The target is the purine-binding chemotaxis protein CheW from Bacteroidia.

Target sequence: MEDVQEITLLSFQIQEDTFAVNALKVDHILEVPENITPVPNAPEFIKGIINLHGNIIPVADMRIIMGKEDITSNQDNSIIVINPANNQDSRVGIMVDIVKEVIETKSSELKETVLDGKKGLIESFEGTLLINDEFIHIIDMNNLAEIIEK

Starting nanobody, numbered sequentially along the chain: EVQLVESGGGLVQPGGSLTLSCAASGFTVSDYGMAWYRQAPGKKRELVAYISAFGLIYYMDSVKGRFTISRDNAKNSVYLQMNSLRAEDTAVYYCAKRSGYDYRRGEYTPAYWGQGTLVTVSS

All structures and changes in binding described here are computational predictions, not measurements.

The first variant, D31H+I57F, is expected to hurt binding relative to the starting design. It removes a negative charge from the nanobody's CDR1 loop and adds an aromatic ring to CDR2. Neither design can be placed reliably on CheW, so contacts cannot explain the difference, and the starting design remains the incumbent.

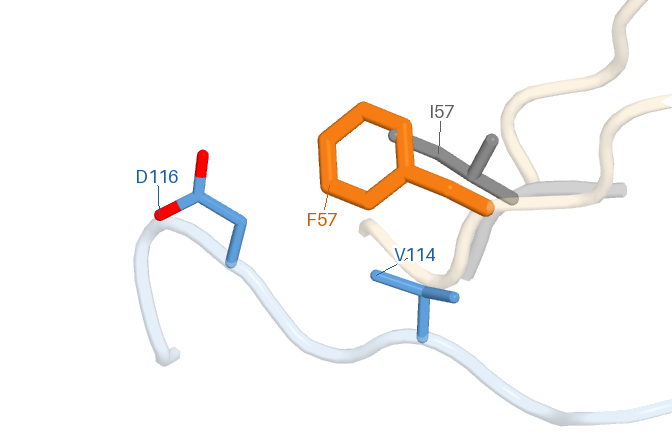
The I57F site with target Val114 and Asp116, showing the old side chain in gray, the new one in orange and target residues in blue. The close-ups each come from a single predicted structure, whose polar contacts are dashed; the text counts only contacts that most of the models share.

F54N+Y103W is also expected to hurt. A small polar amide takes the place of a CDR2 ring, while a CDR3 ring grows larger. The binding orientation stays uncertain, and the effects of the two replacements cannot be separated.

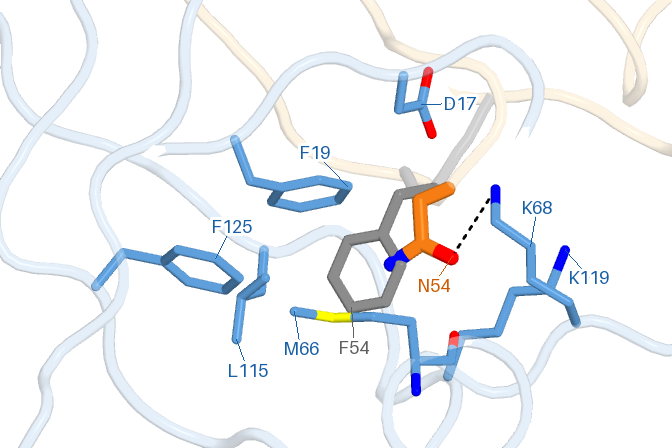
F54N, shown with target residues including Phe19, Met66, Leu115 and Phe125.

For L56V+Y103R, the expectation is again that binding is hurt. The pair shortens an aliphatic side chain in CDR2 and trades a CDR3 ring for a positive charge, without yielding a dependable complex.

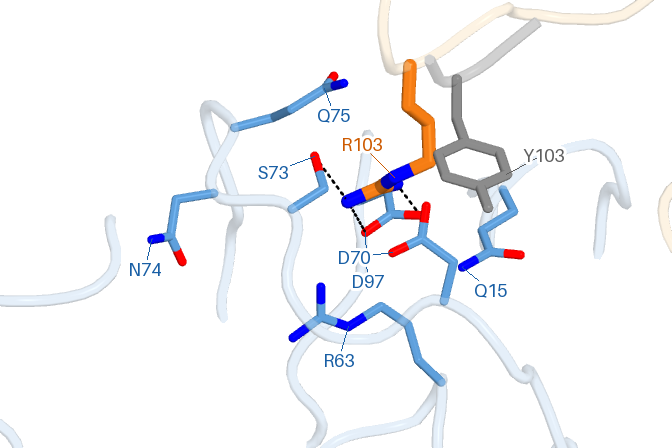
Y103R, with target Gln15, Arg63, Asp70 and Asp97 among the residues drawn.

On its own, Y103Q is expected to hurt. Glutamine retains the ability to form hydrogen bonds but lacks tyrosine's broad, flat face. This hints that the ring is useful, although there are no trustworthy contacts to show how.

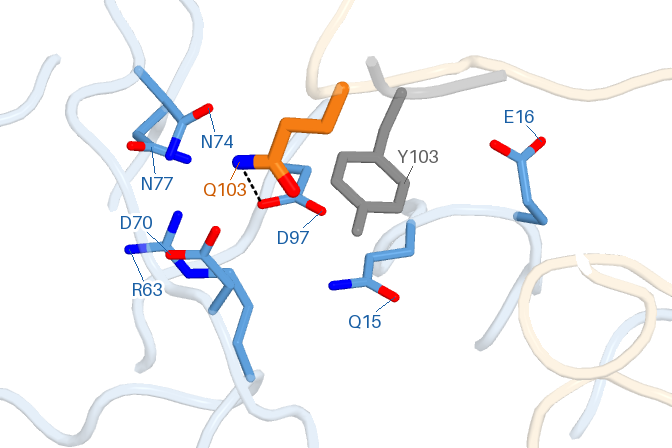
Y103Q and target residues including Gln15, Glu16, Asp70 and Asp97.

The CDR3 pair Y101F+R104K is expected to hurt as well. Both replacements are conservative, one removing a hydroxyl and the other keeping a positive charge on a smaller group. The nanobody's placement is still unresolved, leaving the cause open.

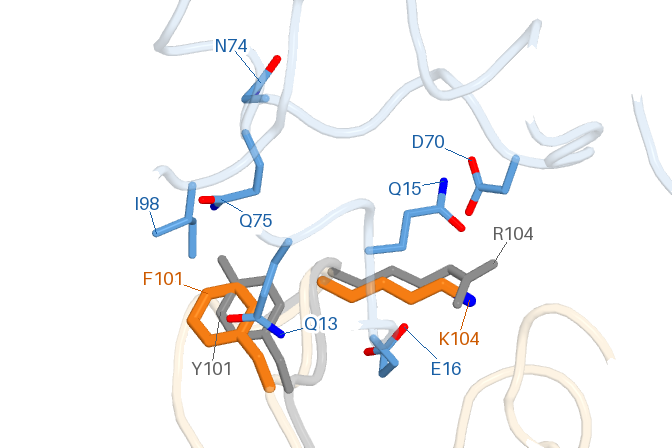
Y101F+R104K, shown with target residues including Gln13, Glu16, Asp70 and Ile98.

Introducing R98Q+R104S is likewise expected to hurt. CDR3 loses two positive charges, which could be unfavorable against an acidic target, but no reliable structure supports that inference.

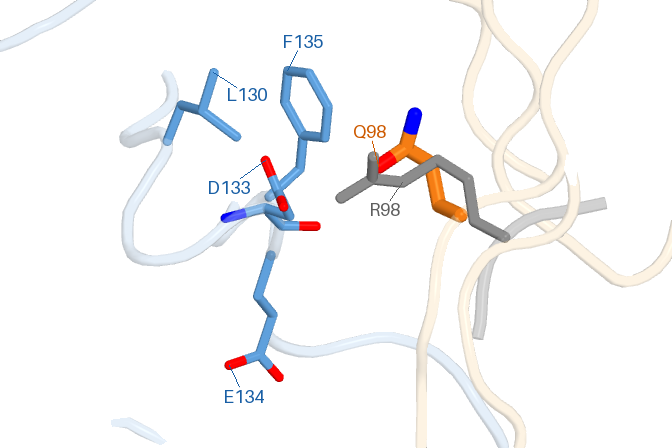
R98Q with target Leu130, Asp133, Glu134 and Phe135.

The single replacement S52I is expected to hurt. It puts a branched hydrophobic side chain where CDR2 has a small polar one. With the orientation still unsettled, no particular contact can be blamed, and the starting design is retained.

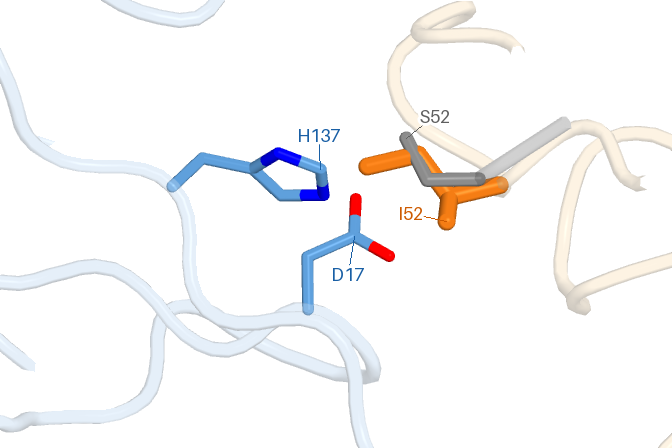
S52I with target Asp17 and His137.

L56P+E107T is expected to help greatly and becomes the incumbent. The nanobody now adopts a defined position, with its CDR2 residue Pro56 resting against target Thr113, Leu115, Phe125 and His137. Proline's compact nonpolar ring plausibly suits this largely hydrophobic patch. Binder Thr107, in CDR3, makes no persistent contact, though removing a negative charge might ease repulsion from the acidic target. Either replacement, or both, could account for the gain.

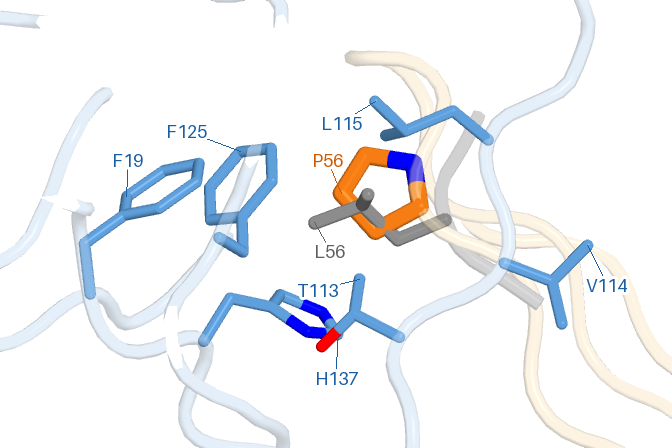
L56P amid target Phe19, Thr113, Val114, Leu115, Phe125 and His137.

Against this new incumbent, P56T+T107L is expected to hurt. Binder Thr56 keeps contact with target Thr113, Phe125 and His137 and adds a hydrogen bond to His137, but no longer reaches Leu115. Binder Leu107 has no stable partner. Elsewhere, binder Ser52 loses its hydrogen bond to target Asp17, which instead bonds to the backbone of binder Phe54, and Phe54 exchanges target Ile14 and Gln15 for Lys119 and Phe125. The new bonds may not repay the lost nonpolar contact, although the rearrangement and the second replacement complicate that reading.

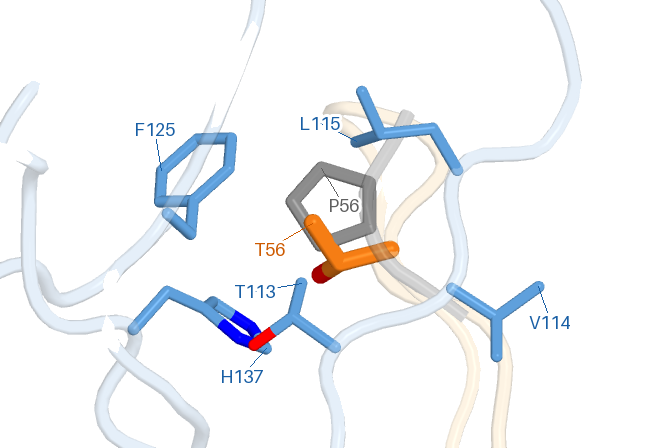
P56T with target Thr113, Val114, Leu115, Phe125 and His137.

Binding is expected to be badly hurt by S52L+G100E. In the incumbent, Ser52 hydrogen-bonds to target Asp17, and CDR3 residue Gly100 just grazes target Glu16. The variant has no well-defined placement. Leucine cannot supply serine's hydrogen bond and, like isoleucine earlier, may be too bulky, while glutamate could bring like charges together.

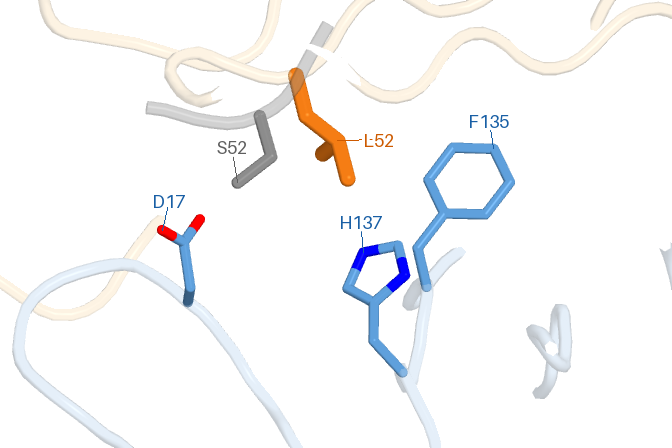
S52L with target Asp17, Phe135 and His137.

Y101N is expected to hurt severely. The incumbent's Tyr101 lies against target Gln13 and also engages it through a backbone hydrogen bond, whereas the asparagine variant cannot be positioned with confidence. Since asparagine could in principle keep a backbone bond, the loss probably reflects the missing ring, either as a contact surface or as a support for CDR3.

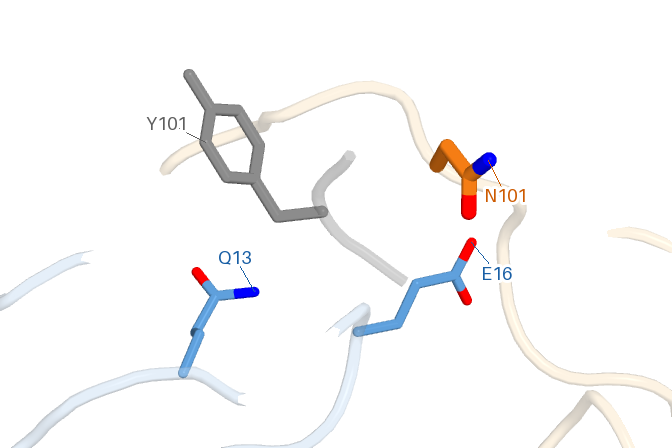
Y101N overlaid on the incumbent's pose, with target Gln13 and Glu16.

Made alone, Y103W is expected to help, and it is carried forward. Binder Tyr103 contacts target Ile98, while Trp103 keeps that contact, extends to target Gln15 and Asp97, and hydrogen-bonds to Asp97. The indole offers a larger face and an NH donor, which seems to suit this mix of nonpolar and acidic groups. Its earlier result alongside F54N may therefore reflect that partner or the different background.

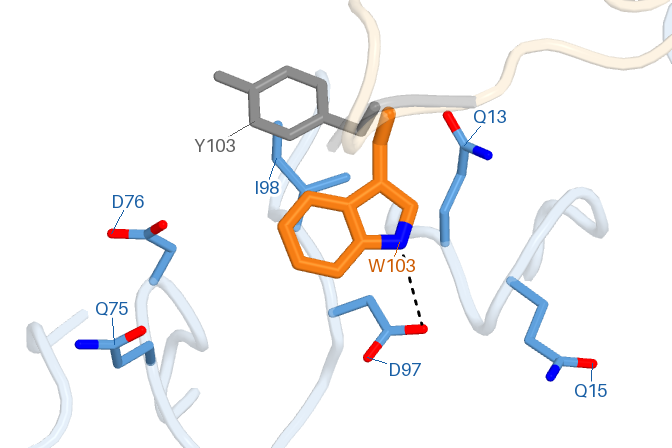
Y103W and target residues including Gln15, Asp97 and Ile98.

The variant G55V+W103R is expected to hurt substantially. The incumbent's Gly55, in CDR2, forms a main-chain hydrogen bond with the backbone of target Asp116, and its Trp103 covers target Gln15, Asp97 and Ile98. No reliable arrangement survives the replacements. Valine may distort a backbone shape that glycine permits, and arginine may be a poor substitute for the ring despite the nearby acid.

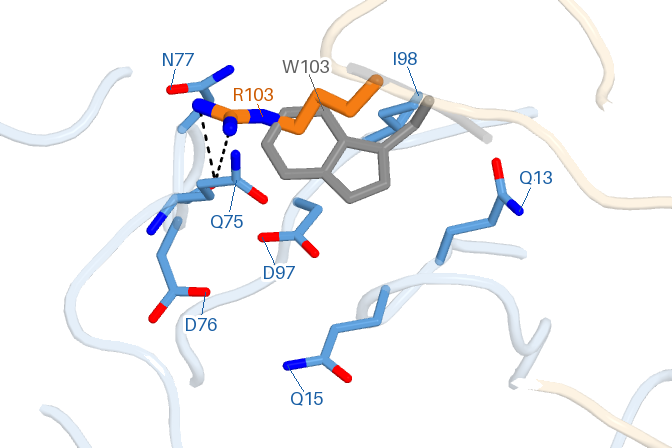
W103R, with target Gln13, Gln15, Asp97 and Ile98 among the residues drawn.

Together, Y50F+T109R are expected to hurt greatly. Before replacement, binder Tyr50 in CDR2 leans on target Phe135, and binder Thr109 in CDR3 touches and hydrogen-bonds to target Glu16. Afterward the orientation is uncertain. Phenylalanine keeps the ring and arginine could complement the glutamate, so the contacts do not readily explain so large a loss.

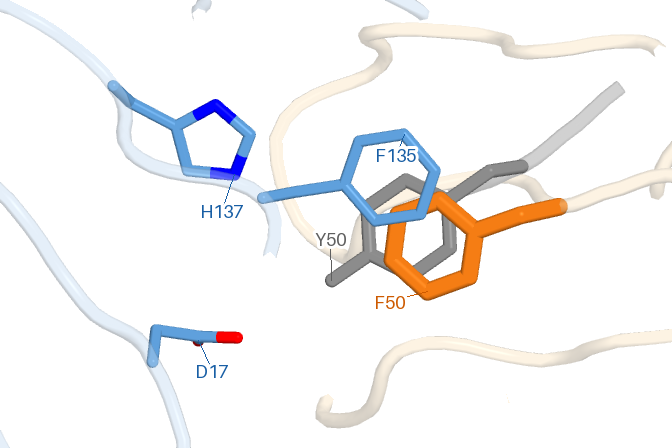
Y50F with target Asp17, Phe135 and His137.

In CDR2, P56F+I57L is expected to help, and both replacements enter the incumbent. Where binder Pro56 now touches target Leu115, Phe125 and His137, Phe56 also reaches Asp17, Phe19 and Thr113. Binder Leu57 behaves like the isoleucine it replaces, pairing its backbone with target Val114 and lying against Val114 and Asp116. Fuller coverage of an aromatic-rich patch by Phe56 is a plausible explanation, although no variant isolates it.

The nanobody also shifts. Its Ala53 meets target Glu16, and its Phe54 gains target Gly67 and Leu115. Meanwhile, binder Tyr32 and Ile51 leave target Glu16 and Asp116, respectively, and binder Ser52 gives up its hydrogen bond to target Asp17, suggesting that this bond is dispensable.

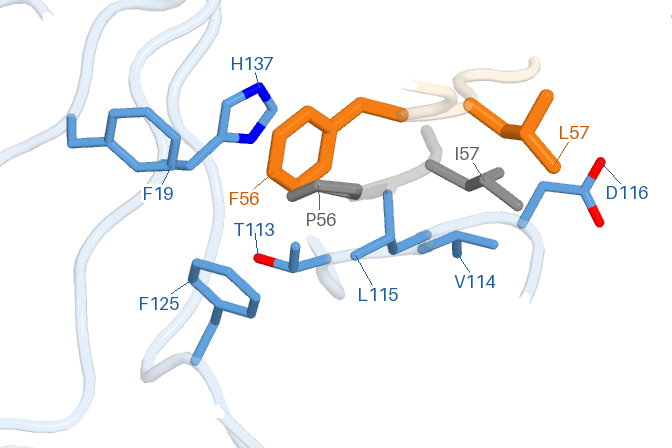
P56F+I57L with target Phe19, Thr113, Val114, Leu115, Asp116, Phe125 and His137.

Y50V+Y58F is expected to hurt by a wide margin. Both of these CDR2 tyrosines contact target Phe135 in the incumbent, and Tyr58 also meets target Lys111. The variant, which lacks the ring at 50 and the hydroxyl at 58, has no dependable placement. Disturbed packing around Phe135 is a reasonable interpretation, but each replacement's share is unknown.

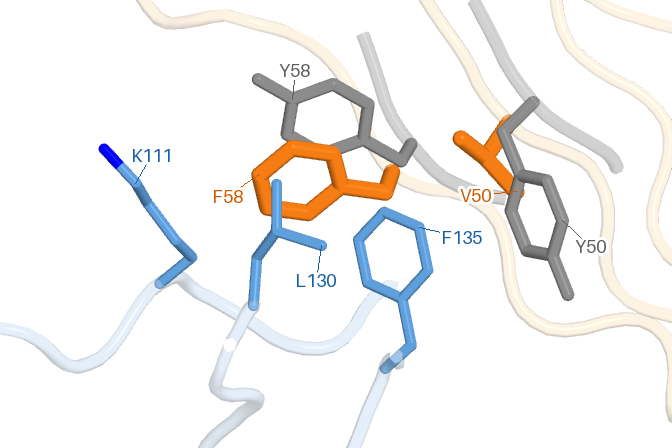
Y50V+Y58F with target Lys111, Leu130 and Phe135.

With F56L+R104N, binding is expected to be hurt severely. The incumbent's Phe56 spans the patch around target Phe19, Leu115 and Phe125, and its Arg104 forms a salt bridge with target Asp70. Leucine offers less surface and asparagine carries no charge, so either could underlie the loss of a defined complex. The incumbent is kept.

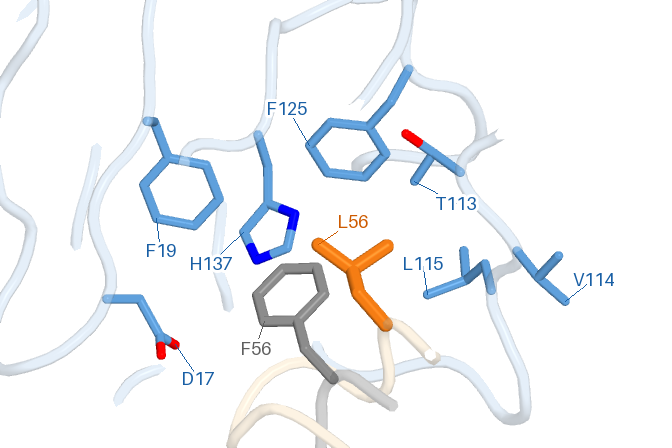
F56L amid target residues including Phe19, Leu115, Phe125 and His137.

The best design overall is L56F+I57L+Y103W+E107T relative to the start. These replacements together are expected to help greatly, and the interface is predicted with moderate confidence.

Final sequence: EVQLVESGGGLVQPGGSLTLSCAASGFTVSDYGMAWYRQAPGKKRELVAYISAFGFLYYMDSVKGRFTISRDNAKNSVYLQMNSLRAEDTAVYYCAKRSGYDWRRGTYTPAYWGQGTLVTVSS

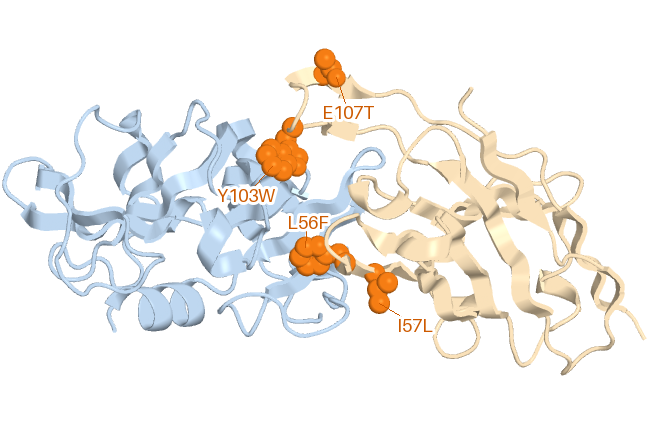
The final complex, with CheW in pale blue, the nanobody in pale orange and side chains that differ from the start as orange spheres.

The predictions favor a binder whose CDR2 combines nonpolar packing with backbone hydrogen bonds. Phenylalanine at binder position 56 covers the patch formed by target Asp17, Phe19, Thr113, Leu115, Phe125 and His137. On either side, glycine at 55 and an aliphatic residue at 57 pair with the main chain of target Asp116 and Val114, while binder Phe54 lies against target Gly67, Lys68, Leu115 and Lys119. Tyrosines at 50 and 58, joined by framework Leu47, gather around target Phe135.

In CDR3, the predictions favor aromatic rings supported by positive charges. Tyrosine at 101 and tryptophan at 103 have the clearest support, since each is tested by single replacement. Their partners vary with the pose: in the final complex, Tyr101 meets target Ile98, and Trp103 contacts target Gln15, Glu16 and Asp70, with a hydrogen bond to Glu16. Binder Arg98 and Arg104 form salt bridges with target Asp133 and Asp70, respectively.

The predictions disfavor amides in place of the rings at binder positions 101 and 103, and bulky hydrophobic residues at 52. On the weaker evidence of paired replacements, they also argue against giving up Phe54, Gly55, the tyrosines at 50 and 58, or either salt-bridging arginine.